# Mutations in a nanobody directed at a polysaccharide biosynthesis domain-containing protein

A proline set within a helix stands out on a largely helical, charge-rich surface of the target, a polysaccharide biosynthesis domain-containing protein from Neoptera. A 122-residue nanobody (VHH) is modelled against this surface, and each step mutates the current lead, meaning the best design so far. All structures and binding effects come from computation, not measurement.

Target sequence: MKILCSVDPKHLKLTPHDDLIYKSFREVFPNLSIAKLNEDEMKSPEGKNKWRPFCEQFKDIIEDYSMGTLLRADCTDEYSEQNSILATRIQFYAIELARNREGLNDLIRQKFKPKKLTKNS

Starting nanobody: QVQLAESGGGLVQAGGSLRLSCAASGRTSSIINMGWFRQAPGKERDFVAGIIVRVGATYYADSVKGRFTITRDNYKNTLYLQMDSLKPEDTAVYYCKGLDVRGDDGYVIDVWGQGTLVTVSS

Computed backbone of the complex, before any changes:
């Protein structure tokens, strides 16, 4: 008897607040292309000015919202030096939730997390 | 530039209800998030309930789910907290908080009201 383990990305939970995060993300970024991210645009002054208010909404909701983590730039590739963006945990949740729910990720059911970075306080 | 003023606190018996109000004044169009926090004597200020203004999505601390309801009157710029089935452990000073976006640089500041006392007797 084989145990089948299947993971549908659209049903993968990342946080207790996934619905709130996703709804808020697409309200602020209704047309942001997330299949392949542009790091220069994300980290530009204009990009930071939109991301900062979005992220700050979660400081009392997501314990680690501001900690650094790695986010794949192109969701069709695995993590690599060329396919990694340093982001905050809440940015990772927002983009990966949207990738999962919008059919852009081919995820399996296991602990698939970006590499955790040490935050200087 | 944004000011918050709470009202509606008071003394109520366990099982009772109260409705708190938080009137926002000044440049309120820059508020992106509003919420209620509470601080019991000798404890840290704890989250109670919040609302994301643009989408109207609400969220609650586990201890108040099903008993408290947060709403916002966008026209009057007033946040409400309907508190039902009150318990003695709900006794605290209740604070209104707003997240205010300052200018075009996306900098966010916390704006707090003065607090209103709620006492729930057994």

Numbering is sequential along each chain and follows no antibody scheme. In the starting model, the proline, target P53, meets binder I32 in CDR1 and binder V101 and V108 in CDR3. CDR2 lies across target L20, E27 and I61. Binder R54, K97 and D110 form salt bridges with target E27, D60 and K59, respectively.

## 1. A57M

Computed against the starting design, A57M is positive for binding. In CDR2, binder A57 only grazes target L20 and K23, whereas methionine rests against both and extends to target D19. Its long, flexible side chain probably covers nonpolar surface on the leucine and the lysine stem that a methyl group leaves exposed. The A57M variant becomes the current lead.

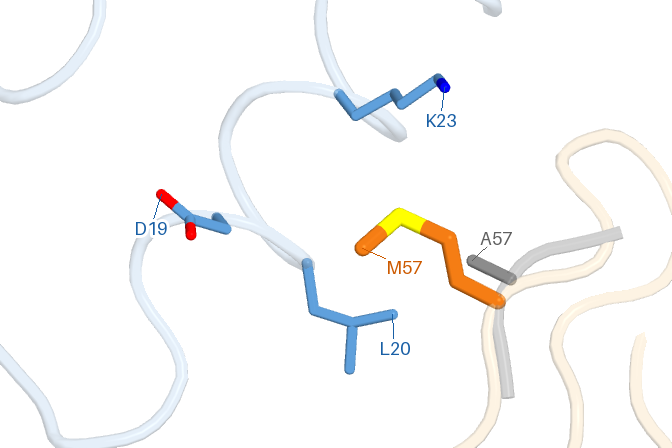
Binder mutation A57M, with the old side chain in gray, the new one in orange, and target D19, L20 and K23 in blue. These views use one predicted model apiece and draw its polar contacts as dashes; a bond that most other predictions lack is treated as absent in the text.

## 2. M57Y

When introduced into the current lead, M57Y is predicted to impair binding. Tyrosine keeps target L20 but gives up D19 and K23. Binder F37, I52 and Y59 also lose their packing against target D60, F58 and L20, respectively, although binder N33 gains packing and a hydrogen bond with target Q57. A rigid ring may follow this surface less well than methionine, which is retained.

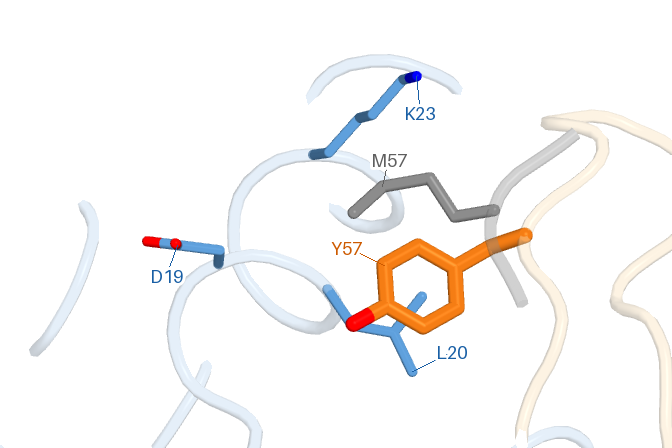
Binder mutation M57Y beside target D19, L20 and K23.

## 3. D110F

With D110F included, the binder is expected to underperform the current lead by a wide margin. Binder D110, in CDR3, forms a salt bridge with target K59, while the variant cannot be placed reliably on the target. A ring with no polar group may suit this charged patch poorly, but there is no dependable structure to confirm that. The mutation is discarded.

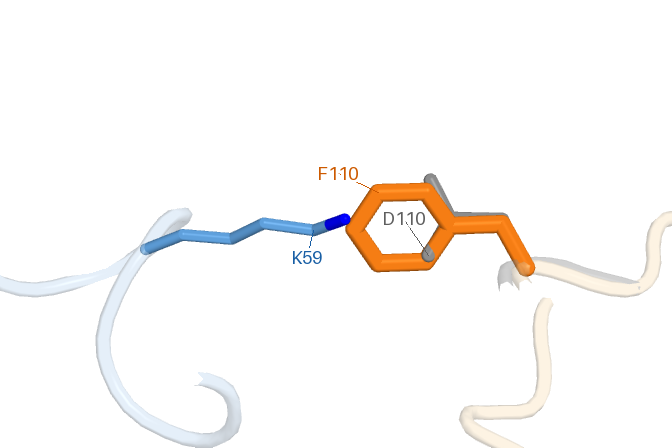
Binder mutation D110F near target K59, with the variant laid onto the earlier design's pose.

## 4. N33Y

The modelled complex bearing N33Y is likely about as tight as that of the current lead. Binder N33, in CDR1, makes only glancing contact with target Q57, and tyrosine merely brushes target Q57 and D60. The added bulk apparently finds little to grip, and the lead keeps N33.

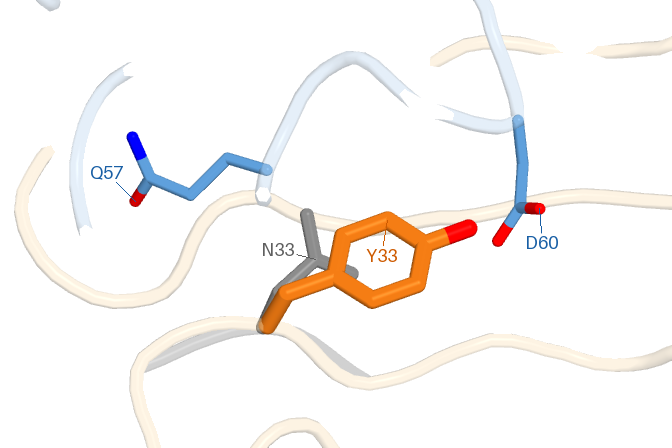
Binder mutation N33Y beside target Q57 and D60.

## 5. I52V and R54L

For I52V with R54L, predicted binding stays put. In CDR2, valine retains target L20 but no longer reaches Q57 or F58. Leucine still leans on target E27, without the arginine's salt bridge or its hydrogen bond to that residue's backbone. A new hydrogen bond from binder N33 to the target Q57 backbone may partly compensate, though the contacts do not fully explain the tolerance. Neither mutation is kept.

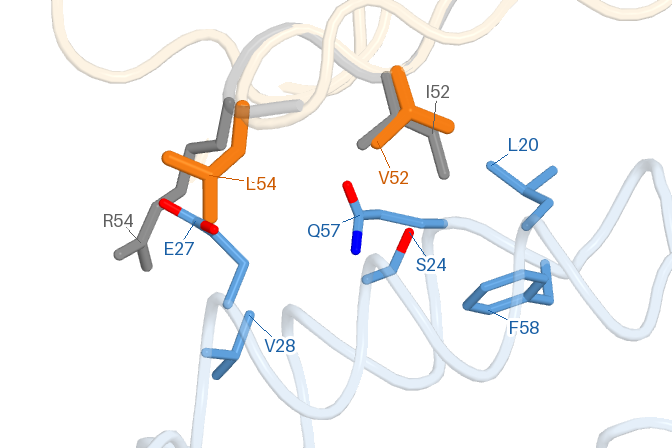
Binder mutations I52V and R54L with target L20, S24, E27, V28, Q57 and F58.

## 6. N33S and V108P

The N33S and V108P pair seems to hurt predicted binding severely. In the current lead, binder N33 skims target Q57, and binder V108, in CDR3, sits against target P53 and E56. The variant has no trustworthy bound model. Proline restricts the backbone and removes an amide hydrogen, so it could distort CDR3, but its effect cannot be separated from that of the serine. Both are dropped.

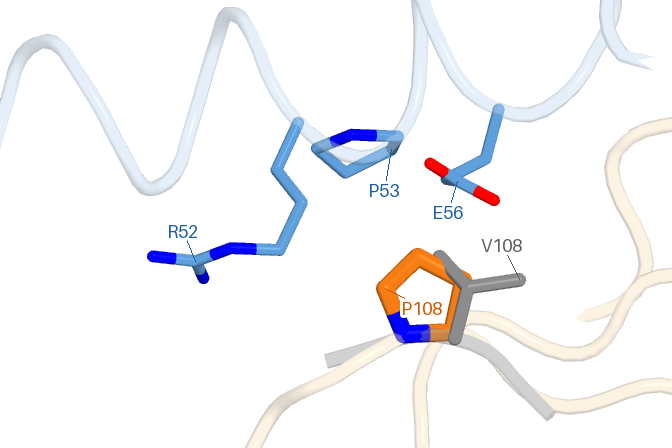
Binder mutation V108P beside target R52, P53 and E56.

## 7. I32T and R54H

Computed against the current lead, I32T with R54H is strongly negative for binding. Binder I32 normally covers target P53 and Q57, while binder R54 pairs with target E27. Threonine offers less nonpolar surface, and histidine is shorter than arginine and mostly uncharged. Either or both could matter, but the variant's placement is too uncertain to supply new contacts. The lead is unchanged.

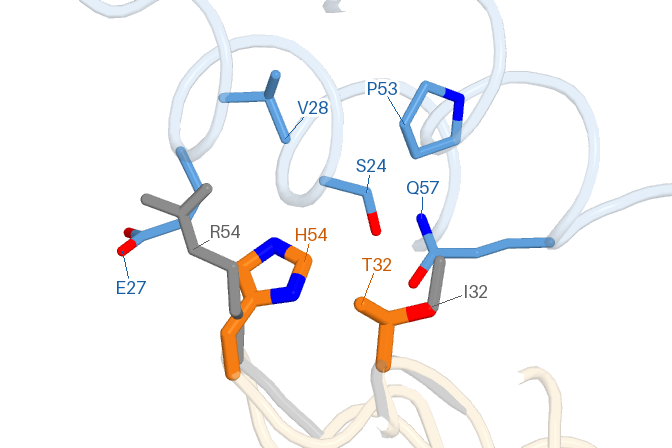
Binder mutations R54H and I32T laid onto the earlier design's pose, with target S24, E27, V28, P53 and Q57.

## 8. V55I

When introduced into this binder, V55I improves predicted binding. Binder V55, in CDR2, contacts target E27, and isoleucine keeps that contact while adding target K23 and S24. The extra carbon appears to bridge neighbouring turns of the target helix while preserving the branched shape of valine. V55I joins A57M in the current lead.

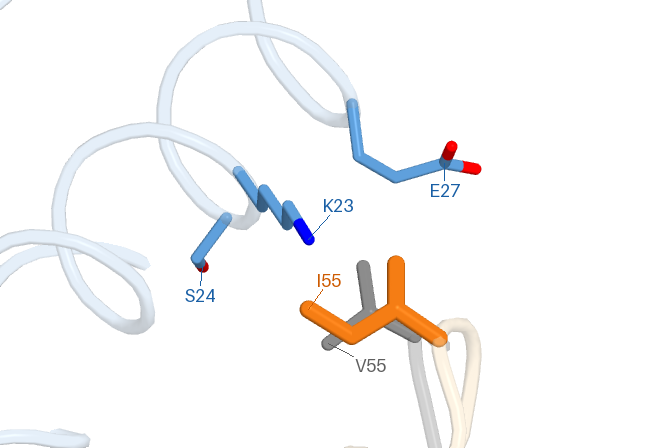
Binder mutation V55I beside target K23, S24 and E27.

## 9. Y59F and D110E

As long as Y59F and D110E are both included, the binder is predicted to underperform the current lead. Binder F59, in CDR2, preserves the packing against target L20 and I61, and binder E110 preserves the salt bridge with target K59. Binder N33 even gains packing and a hydrogen bond with target Q57, and binder K97 is no longer close to the like charge of target K59. These contacts do not explain the decline. Neither mutation is carried forward.

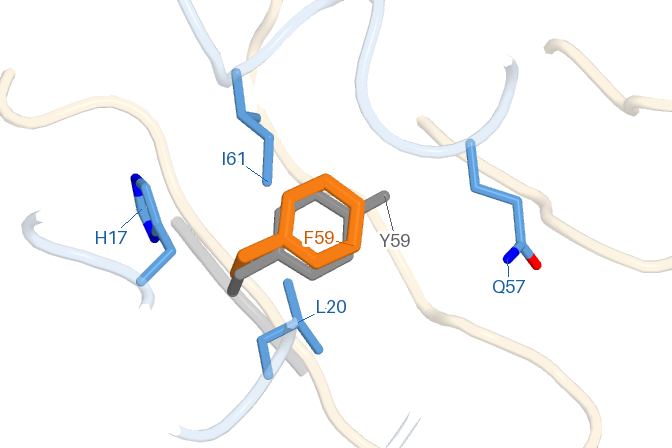
Binder mutation Y59F among target H17, L20, Q57 and I61.

## 10. D105Q

The modelled complex bearing D105Q is likely no different in strength from that of the current lead. This CDR3 position makes a backbone hydrogen bond to target R52 with either residue. A main-chain contact plausibly explains why removing the negative charge matters so little. The lead keeps D105.

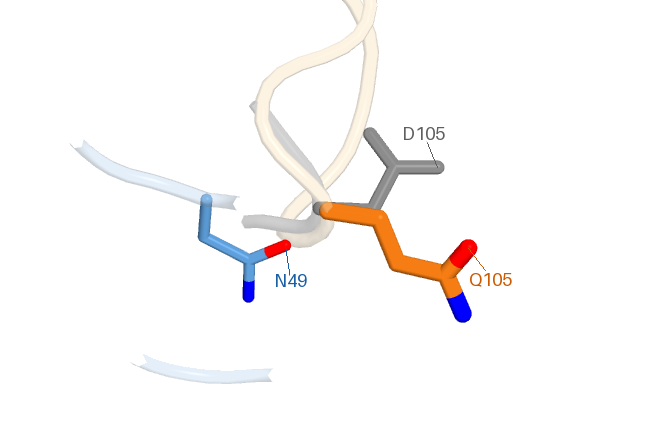
Binder mutation D105Q near target N49.

## 11. I52F and D110Y

For I52F with D110Y, predicted binding goes up. Binder I52 contacts target L20 and F58, and phenylalanine extends that footprint to target S24, Q57 and I61, as might be expected of a broad ring on a partly hydrophobic patch. Binder Y110 exchanges the salt bridge with target K59 for a hydrogen bond to target E56.

Elsewhere, binder N33 settles against target Q57, binder framework residue F47 loses target I61, and the close approach of binder K97 to target K59 disappears. This step alone cannot assign the gain to either mutation. Both enter the current lead.

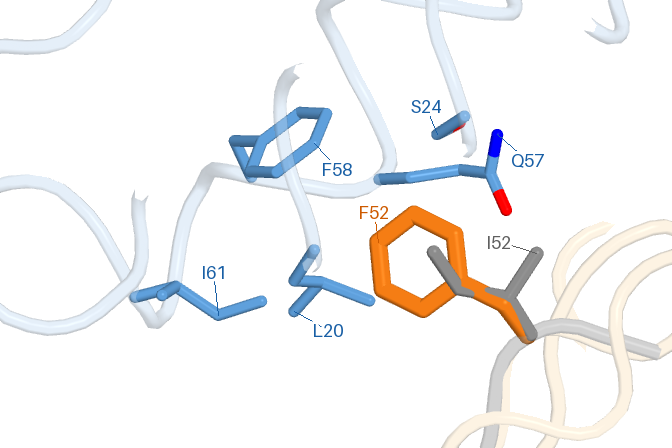
Binder mutation I52F among target L20, S24, Q57, F58 and I61.

## 12. D104S

The D104S change seems to do essentially nothing to predicted binding. Aspartate and serine at this CDR3 position both make a backbone hydrogen bond to target N49, which suggests that the side chain contributes little. The lead keeps D104.

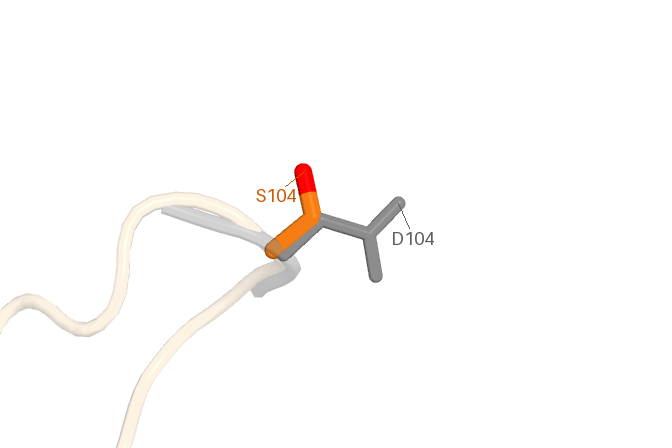
Binder mutation D104S, with no target residue close enough to be drawn.

## 13. F52L

Computed against the current lead, F52L is strongly negative for binding. Leucine holds target L20 and Q57 but loses S24, F58 and I61. Contacts gained between binder F47 and target I61, and between binder Y110 and target K59, do not make up the difference. Poorer coverage of the patch may contribute, though the tolerance of valine in step 5, in a different background, suggests that size is not the whole explanation. Binder F52 stays.

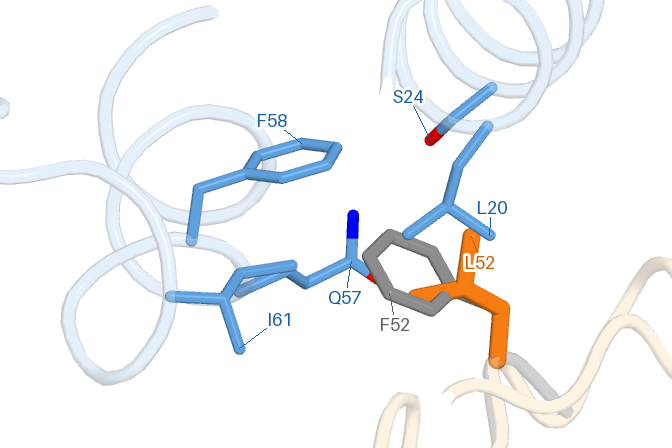
Binder mutation F52L among target L20, S24, Q57, F58 and I61.

## 14. F52M and L99Y

When introduced together, F52M and L99Y have no appreciable effect on predicted binding. Methionine loses target S24 and I61 but keeps L20, Q57 and, unlike leucine, F58. In CDR3, binder Y99 replaces packing against target E56 and Q57 with a hydrogen bond to target D60.

Binder N33 gains a hydrogen bond to the target Q57 backbone and binder Y110 meets target K59, while binder R54 and V101 lose their packing against target E27 and P53, respectively. The mutations may each be neutral or may offset one another. Neither is adopted.

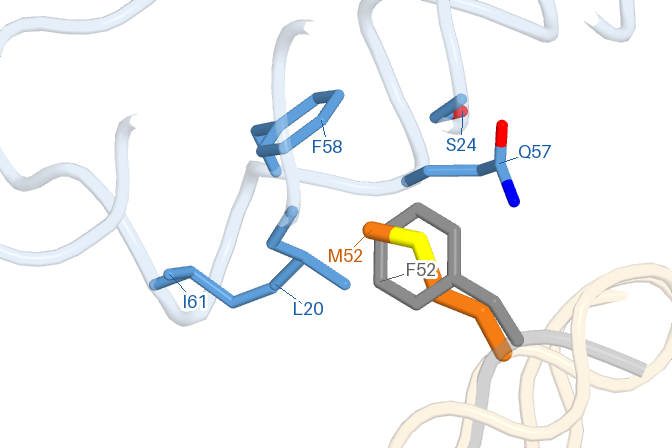
Binder mutation F52M among target L20, S24, Q57, F58 and I61.

## 15. Y110D

With the reversion Y110D included, the binder is expected to track the current lead closely. The hydrogen bond to target E56 gives way to the original salt bridge with target K59, and binder K97 again lies near that lysine's like charge. The two polar arrangements seem interchangeable, which points to I52F as the source of the gain in step 11. The contrast with D110F also suggests that the tyrosine hydroxyl matters. The lead retains Y110.

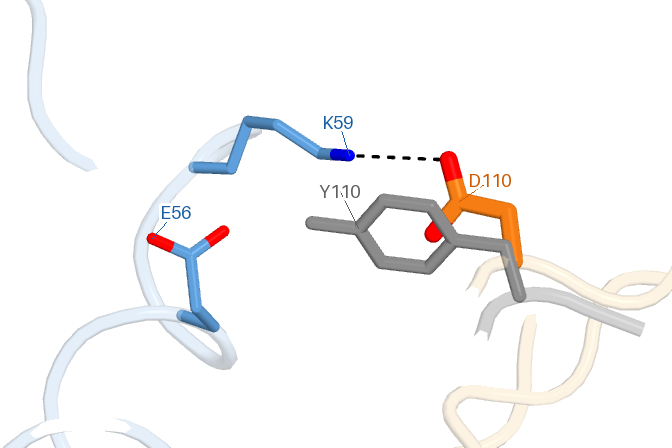
Binder mutation Y110D beside target E56 and K59.

## 16. I55F and V108I

The modelled complex bearing I55F and V108I is likely far looser than that of the current lead. Binder F55 keeps target S24 and E27 but trades K23 for L20, and binder M57 loses target D19. Binder I108 adds target R52 to the existing contacts with P53 and E56. The ring may crowd the nearby methionine, although the paired mutations leave the cause unresolved. Both are discarded.

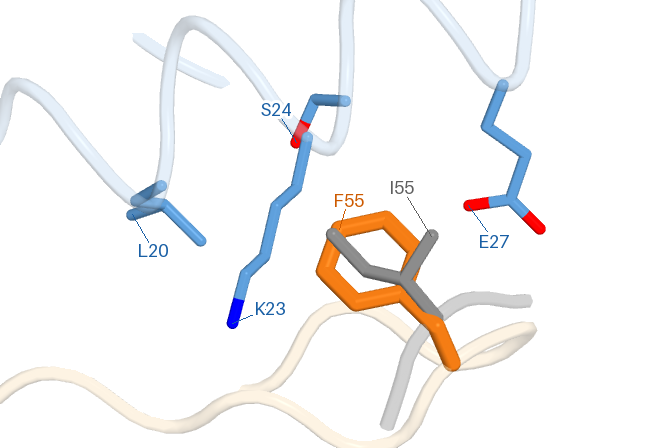
Binder mutation I55F beside target L20, K23, S24 and E27.

## 17. D105E

For D105E, predicted binding stays put. The backbone hydrogen bond to target R52 persists, as it does with glutamine. Among the residues tried, neither length nor charge appears important at this position, and binder D105 remains.

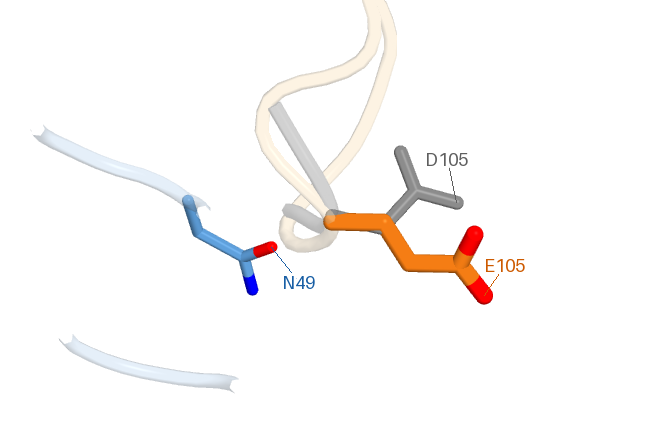
Binder mutation D105E near target N49.

## 18. I55W

The I55W change seems to hurt predicted binding greatly. Tryptophan keeps target K23 and E27 and adds a hydrogen bond to the latter, but it loses target S24. Binder F52 also loses target S24, and binder M57 loses target D19, as in step 16. A large ring here probably disturbs the neighbouring CDR2 side chains at a cost that the hydrogen bond cannot repay. Binder I55 is retained.

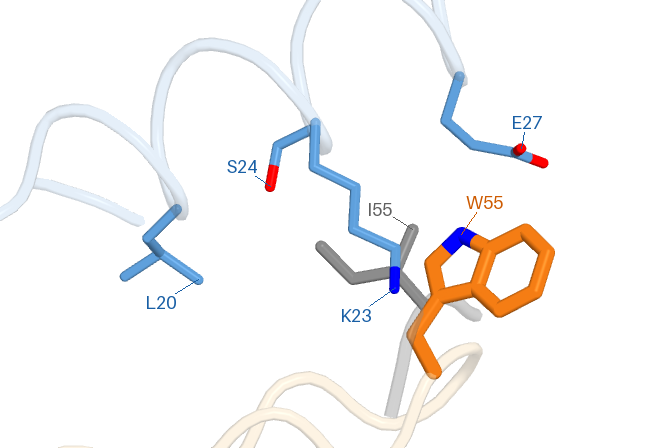
Binder mutation I55W beside target L20, K23, S24 and E27.

## Final design and target preferences

The best design overall is the lead from step 11, carrying I52F, V55I, A57M and D110Y. It is predicted to bind far better than the starting nanobody, and its interface is modelled with confidence.

Final nanobody: QVQLAESGGGLVQAGGSLRLSCAASGRTSSIINMGWFRQAPGKERDFVAGIFVRIGMTYYADSVKGRFTITRDNYKNTLYLQMDSLKPEDTAVYYCKGLDVRGDDGYVIYVWGQGTLVTVSS

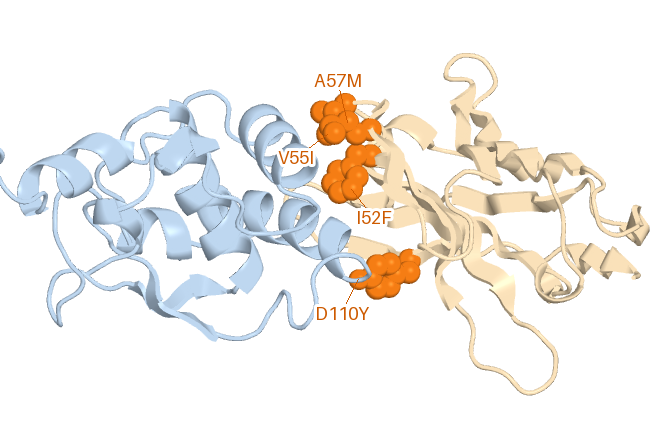
The whole final complex, with the target in pale blue, the binder in pale orange, and side chains that differ from the start as orange spheres.

The predictions favor closely fitted nonpolar side chains in CDR2. Binder position 52 suits phenylalanine, which spans the patch around target L20, F58 and I61. Position 55 suits a medium, branched isoleucine against target K23, S24 and E27, and position 57 suits a flexible methionine reaching target D19, L20 and K23.

Around this core, the favored design keeps binder I32, V101 and V108 against target P53, with salt bridges from binder R54 and K97 to target E27 and D60, although the R54 bridge appears dispensable in one paired variant. Binder position 110 does about equally well with aspartate or tyrosine, each making a polar contact. Positions 104 and 105 act through the backbone and tolerate the substitutions tried.

The predictions disfavor leucine at binder position 52, tryptophan at 55, tyrosine at 57 and phenylalanine at 110. They also disfavor N33S with V108P, I32T with R54H, Y59F with D110E, and I55F with V108I, each known only as a pair. Overall, they favor added bulk where it extends packing along the target helices without displacing neighbouring contacts.